Engineer: The target is a lipoprotein, and the site pairs a helix with a neighbouring strand. How does a nanobody cover small, partly polar side chains there while also satisfying exposed backbone groups?

Target sequence: MKKFAVVLSVPLLLSACAYFQKNPDAGEPVTDTTTQRSVNDVVACLTQVATSHNAAFKSTAIPQGQMLDFGDSNIIKVRSDNGATTYRFYAGKRHVNNLWIETAGKTCAP

Starting nanobody: QVQLQESGGGLVQAGGSLRLSCAASGNSDSLYMMGWYRQAPGKEREFVAAINWEGSAFYADSVKGRFTISRDNAKNTVYLQMNSLKPEDTAVYYCASLSRGYWGQGTQVTVSS

Co-folded model of the target and the binder:
Amino acid sequence: MKKFAVVLSVPLLLSACAYFQKNPDAGEPVTDTTTQRSVNDVVACLTQVATSHNAAFKSTAIPQGQMLDFGDSNIIKVRSDNGATTYRFYAGKRHVNNLWIETAGKTCAP
Amino acid sequence: QVQLQESGGGLVQAGGSLRLSCAASGNSDSLYMMGWYRQAPGKEREFVAAINWEGSAFYADSVKGRFTISRDNAKNTVYLQMNSLKPEDTAVYYCASLSRGYWGQGTQVTVSS
């Protein structure tokens, strides 16, 4: 007769799932490398490369670094880690005009 | 639409200072990522500095320690403080909305030796 007490905990689990869905970029990166360049130098380089391709983007703060959002779920995360910088590219939808994003790390995070 | 108007350019002696301003129209989305670029005669337009809405700033190596980008979000204005100017800094300076891909018309900076 008190079997429904377990059902009341399900809404809290759904709230946790909705919270994780706010961070859709937690998937496996296509590129995952390190560089000795600083976060700011990597971001400055990516800004120059994006401009050369006429690409709009946003850079927002994340713990120890920046998240660059190029649209269509194409995300680059750049973070300071133990004296080096991690560079992670999460590929989204590909178009002829955005293929350069996949290789930008070779230029900006060698 | 984003509208950008640069001001503050001019002629200055080497070692001098100038402050550029960019008056912008827009909101937090359209003005989120703002930048300064420059183009010298016969050269490609090059990145100088960028700033996001939160105030994180990013600089080209050639200007680090000499130039400071800043913004006043209440005034929708972005600034470039240029110190220790060199003749190599001579260029047309452009304000840009990197979030939307819009450019200003440019302001001339000339540094005499």

Analyst: It needs both a matching shape and well-placed hydrogen bonds. All structures and binding outcomes here are computed, not measured. Numbering runs sequentially along each chain, with no antibody scheme.

At the start, the binder's framework residues Y37, F47 and W103 lie against the target helix, joined by F58 from CDR2. Its Y32 and M33 cover the target strand, while N52, E54 and L98 hydrogen-bond to backbone along that stretch. This design is our reference until a variant outranks it.

Engineer: What does F58→G do in the binder's CDR2?

Analyst: Predicted affinity is far lower. The phenylalanine rests against the target's N40, V43, A44 and Q66, and with glycine the model finds no reliable placement for the binder. Removing the ring probably leaves that patch uncovered, and may loosen the backbone too.

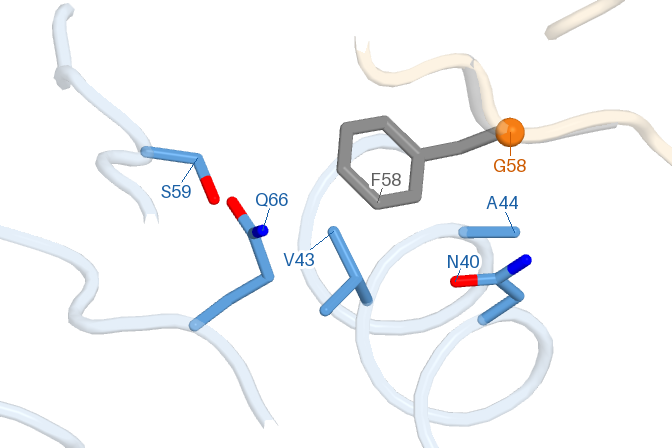
F58→G laid onto the reference pose near target N40, V43, A44 and Q66, with the old side chain gray, the new one orange and target residues blue. Throughout, dashed lines are the polar contacts of just the one model drawn; a bond that most other predictions lack is treated as absent in the text.

Engineer: And D29→G, in CDR1?

Analyst: By the model, it is much less likely to bind. The aspartate only grazes target K58, and glycine keeps no consistent contact. The pose shifts, and the binder's Y32 comes away from target T60. The negative charge near the lysine may matter, or glycine may make the loop too flexible.

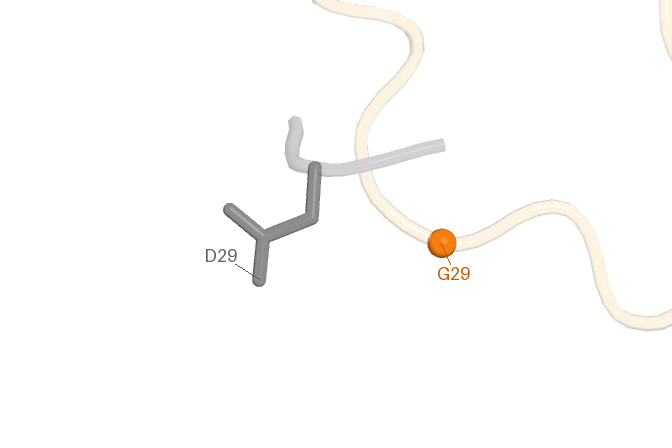
D29→G with the old binder laid onto the new pose, and no target residue near enough to draw.

Engineer: How does R100→P fare in CDR3?

Analyst: Predicted affinity falls sharply. The arginine just brushes target A56, so that contact hardly explains why the proline variant has no dependable pose. Proline restricts the backbone and removes its NH, which could distort this short loop.

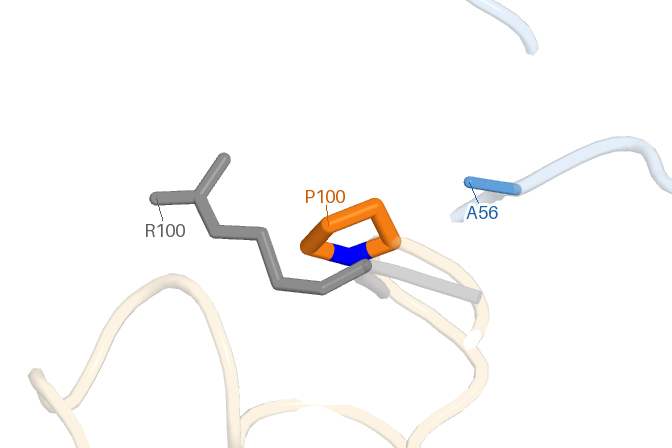
R100→P laid onto the reference pose beside target A56.

Engineer: What about L98→M, in the same loop?

Analyst: That variant is far less likely to bind, according to the model. The leucine's backbone hydrogen-bonds to the backbone of target F57, whereas the methionine variant yields no convincing complex. Methionine could in principle make the same bond, so I infer that side-chain shape helps hold the loop in position.

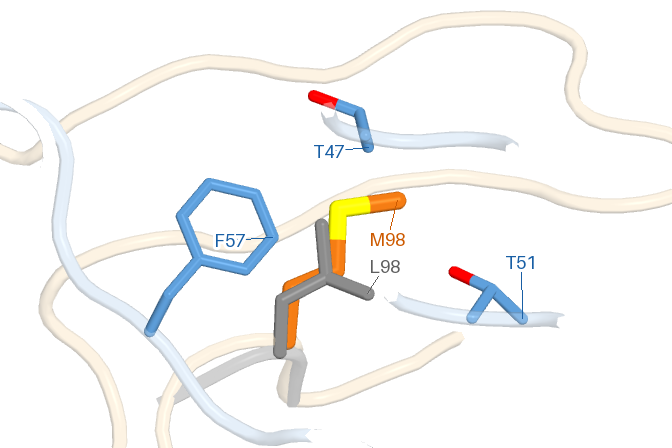
L98→M laid onto the reference pose near target T47, T51 and F57.

Engineer: What happens with Y32→D in CDR1?

Analyst: Predicted affinity is lower. Tyrosine lies across target K58 and T60. Aspartate keeps the K58 contact and hydrogen-bonds to the backbone of target S59, but loses T60. Elsewhere, the backbone of binder Y59 gains a hydrogen bond to target N40. The new polar contacts apparently don't repay the loss of a broad aromatic surface.

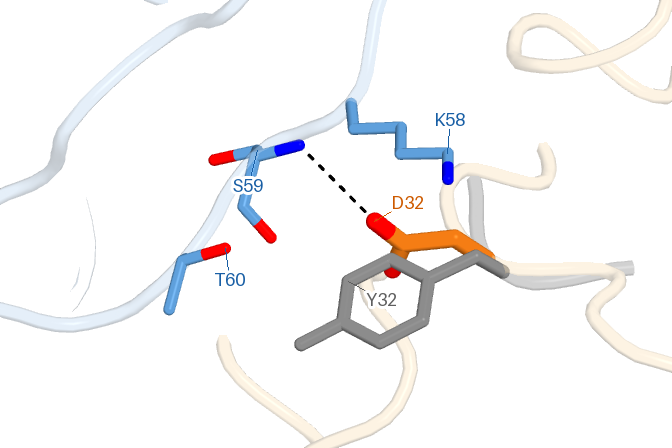
Y32→D beside target K58, S59 and T60.

Engineer: And its neighbour, M33→L?

Analyst: The model makes binding much less likely. Methionine fits against target F57, K58 and S59, and with leucine the docking becomes uncertain. Both are hydrophobic, but a slender, flexible chain may follow the strand where a branched one cannot.

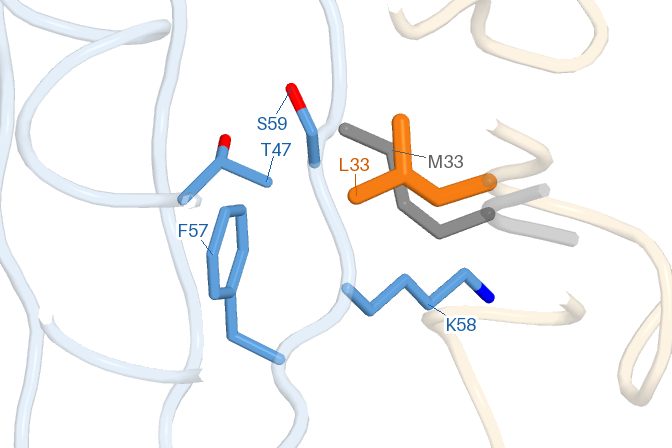
M33→L near target T47, F57, K58 and S59.

Engineer: Back in CDR2, what does F58→S give?

Analyst: A large drop in predicted affinity. No trustworthy pose replaces the ring's contacts with target N40, V43, A44 and Q66. Serine is less flexible than glycine yet also fares badly, which points toward the missing ring as the shared cause.

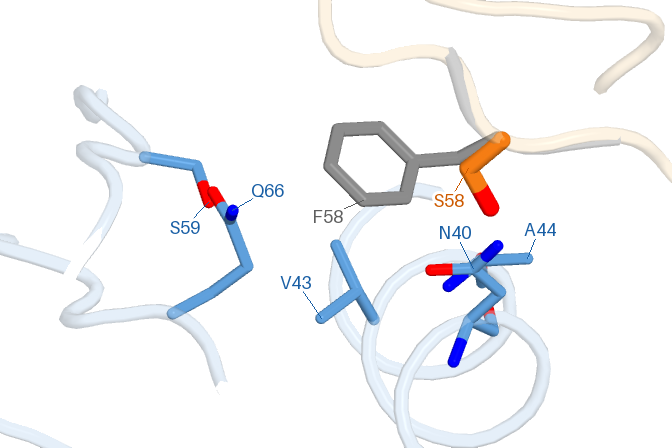
F58→S laid onto the reference pose near target N40, V43, A44 and Q66.

Engineer: What does the model make of L98→I in CDR3?

Analyst: Predicted affinity is higher, and this variant becomes the reference. Isoleucine keeps the backbone hydrogen bond to target F57 and adds a snug side-chain contact with that residue. Moving the branch nearer the backbone probably presents its nonpolar surface better, and such branching also suits an extended chain.

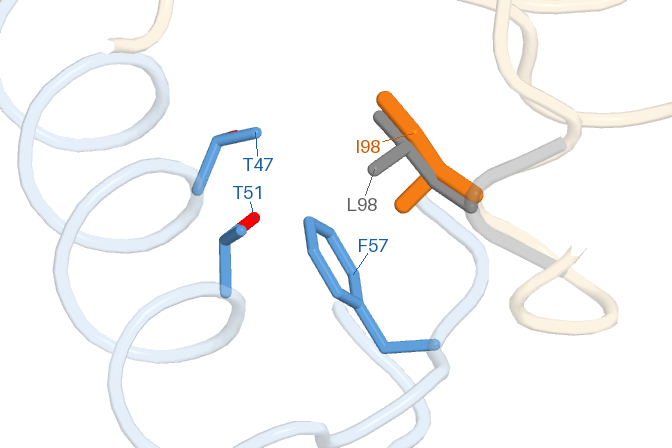
L98→I near target T47, T51 and F57.

Engineer: From there, what about I98→K?

Analyst: It is much less likely to bind, by the model. Where isoleucine both hydrogen-bonds to and leans on target F57, lysine leaves the complex without a credible pose. A long, charged chain is probably costly to bury beside that ring.

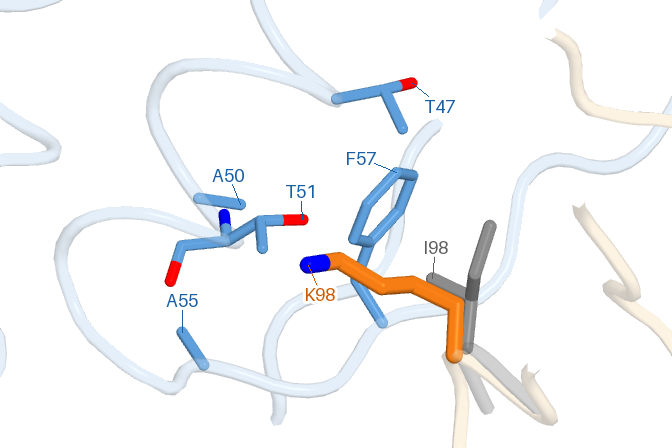
I98→K laid onto the reference pose near target T47, T51, A55 and F57.

Engineer: How about S56→N in the binder's CDR2?

Analyst: This change raises predicted affinity and joins I98 in the reference. Serine already hydrogen-bonds to target Q66, and asparagine retains a bond while also nestling against the glutamine. The larger amide seems to add contact area without giving up the polar match.

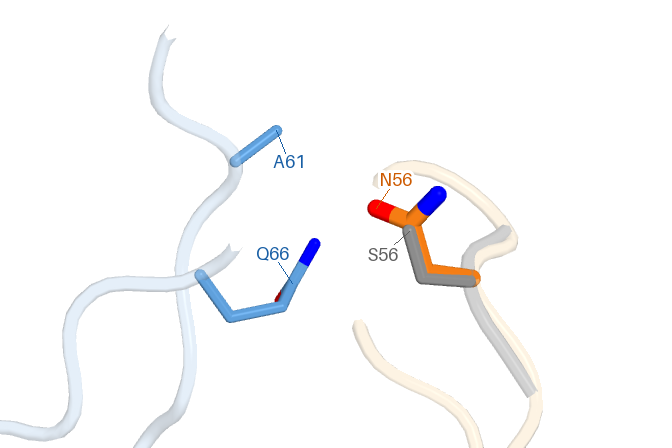
S56→N near target A61 and Q66.

Engineer: And next door in that loop, A57→V?

Analyst: Predicted affinity is much lower. Alanine makes only a glancing contact with target N40, and the valine variant cannot be placed with confidence. The contacts don't explain this, though extra bulk might disturb the loop between binder N56 and F58.

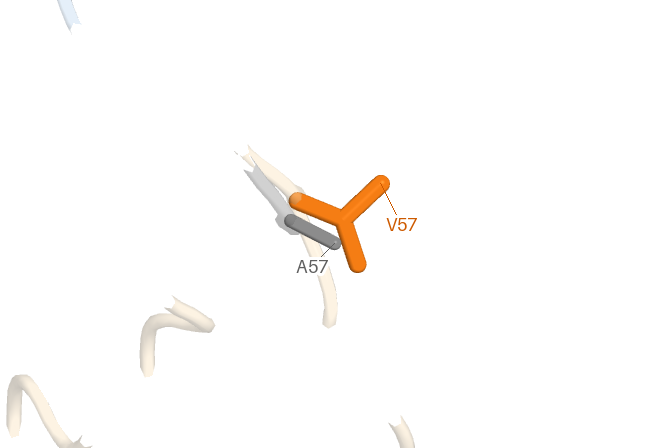
A57→V, with no target residue near enough to draw.

Engineer: What does F58→W do?

Analyst: Binding becomes far less likely in the model. Phenylalanine's fit against target N40, V43, A44 and Q66 gives way to an uncertain pose. Tryptophan is aromatic too, but may be too large. Taken with glycine and serine, this suggests that the patch needs a side chain close to phenylalanine in size and shape.

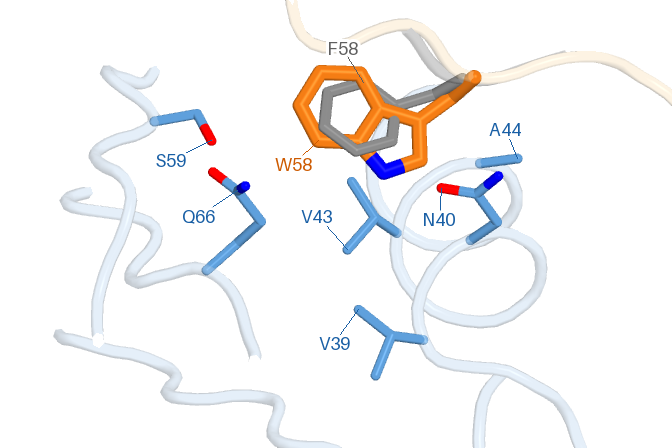
F58→W near target V39, N40, V43, A44 and Q66.

Engineer: And I98→F in CDR3?

Analyst: Predicted affinity drops steeply. The backbone bond to target F57 survives, but the new ring rests on target T47 in place of F57. The binder's W103 loses contact with target T51, while its R45 gains hydrogen bonds to target N54 and the T51 backbone. The bulky ring seems to rearrange the interface at a cost those bonds don't cover.

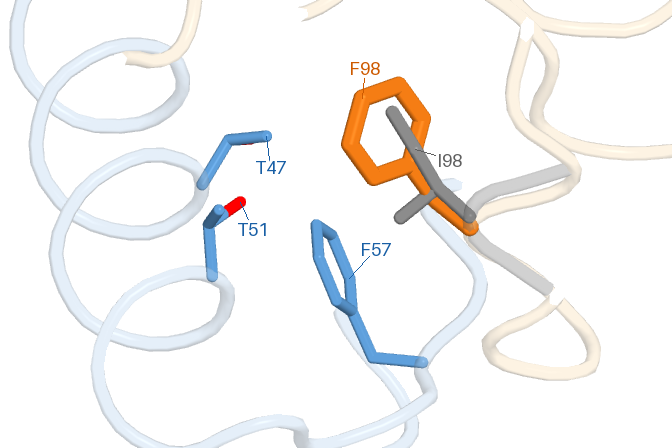
I98→F near target T47, T51 and F57.

Engineer: What comes of reversing a charge in CDR2, with E54→R?

Analyst: The variant is far less likely to bind, by the model. Glutamate hydrogen-bonds to the backbone of target A61, and arginine gives no well-defined complex. A carboxylate can accept a bond from a backbone NH, a role that arginine's side chain, a donor, is unlikely to fill.

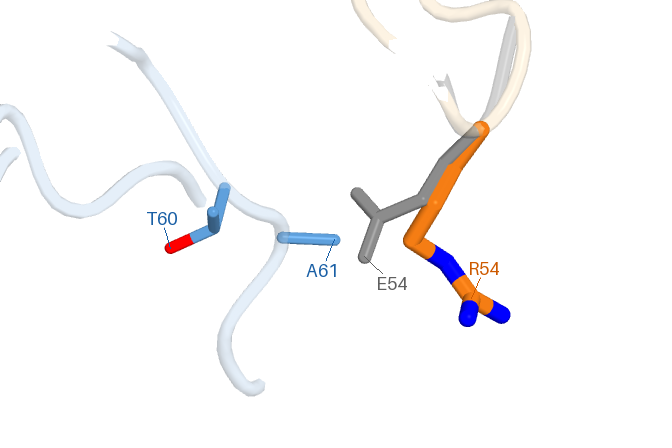
E54→R laid onto the reference pose near target T60 and A61.

Engineer: How does I98→V compare with the reference?

Analyst: Its predicted affinity is lower. Valine keeps both the backbone bond and the side-chain contact with target F57, so the contacts alone don't account for the decline. It shares isoleucine's branch point but is a carbon shorter, and may fill the space less completely.

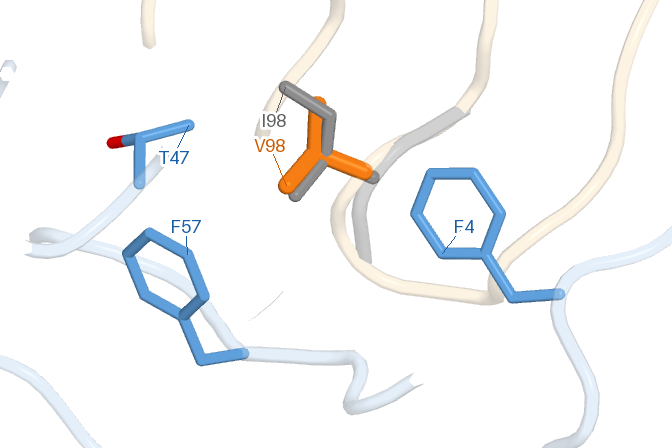
I98→V with the old binder laid onto the new pose, near target F4, T47 and F57.

Engineer: And S99→K, also in CDR3?

Analyst: Here predicted affinity is far lower. Serine sits against target K58, and with lysine the model settles on no reliable arrangement. A long, positive side chain beside another lysine could bring both crowding and repulsion.

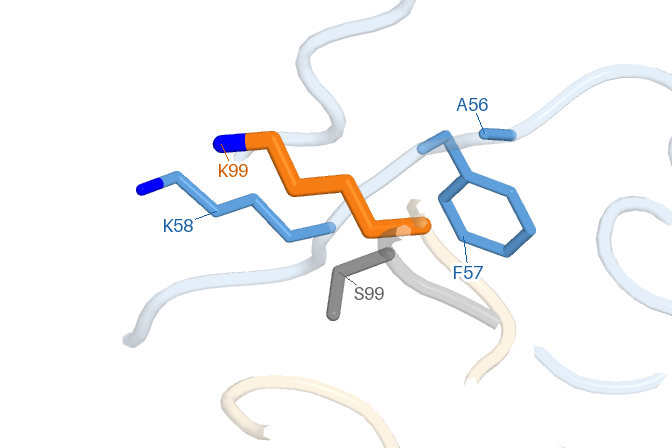
S99→K laid onto the reference pose near target A56, F57 and K58.

Engineer: What about G101→M in that loop?

Analyst: The model rates it more likely to bind, so the reference takes on M101 alongside N56 and I98. Glycine scarcely reaches target A56, whereas methionine lies along target T51, N54, A55 and A56, where the helix runs into a loop. Its flexible, nonpolar chain probably covers surface that glycine leaves open.

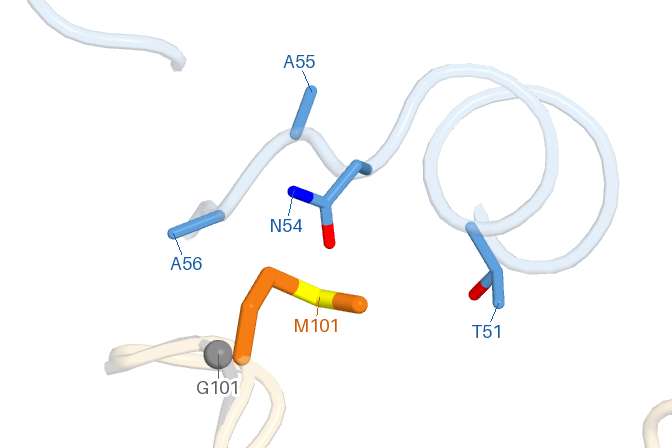
G101→M beside target T51, N54, A55 and A56.

Engineer: And the adjacent R100→I?

Analyst: Predicted affinity goes down. Arginine and isoleucine both merely skim target A56, so the contacts offer no explanation. As with proline, the cause may lie in the loop's shape or in losing a charged group that is comfortable in water.

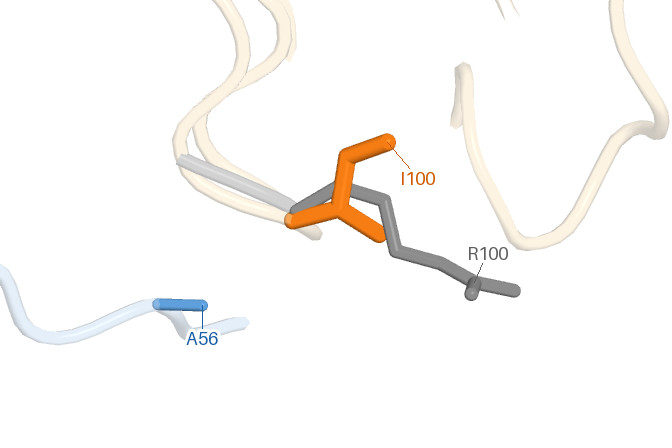
R100→I beside target A56.

Engineer: Which design comes out best overall?

Analyst: The one carrying S56→N, L98→I and G101→M. Its predicted affinity is far higher than the starting design's, and its interface is modelled with confidence.

Final nanobody: QVQLQESGGGLVQAGGSLRLSCAASGNSDSLYMMGWYRQAPGKEREFVAAINWEGNAFYADSVKGRFTISRDNAKNTVYLQMNSLKPEDTAVYYCASISRMYWGQGTQVTVSS

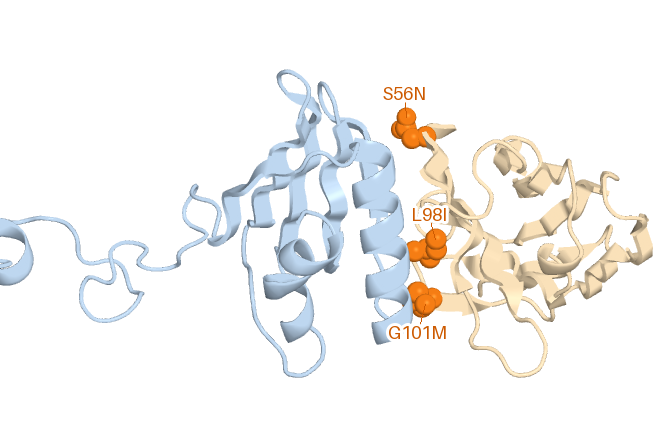
The final complex, with the target pale blue, the binder pale orange and side chains that differ from the start as orange spheres.

Engineer: So what does this target want from a binder?

Analyst: The predictions favor keeping the backbone hydrogen bonds while adding closely fitted side chains. Along the target strand, that means isoleucine at binder position 98 against target F57, a flexible M33, an aromatic Y32, and E54 as a likely acceptor for the target's A61 backbone. Target K58 suits a small S99 and an acidic D29, which forms a salt bridge with it in the final model. Target Q66 suits the amides of binder N52 and N56.

On the helix, the predictions favor phenylalanine at binder position 58, with methionine at 101 covering the far end. The framework's Y37, F47 and W103 also contact the helix, and its K64 pairs with target D41, though no variant tests these.

In the binder, they argue against shrinking or enlarging F58, placing positive charge at 54, 98 or 99, and treating hydrophobic residues as interchangeable at 33 or 98. They also favor retaining A57 and R100, where changes lower predicted affinity even though both residues hardly meet the target.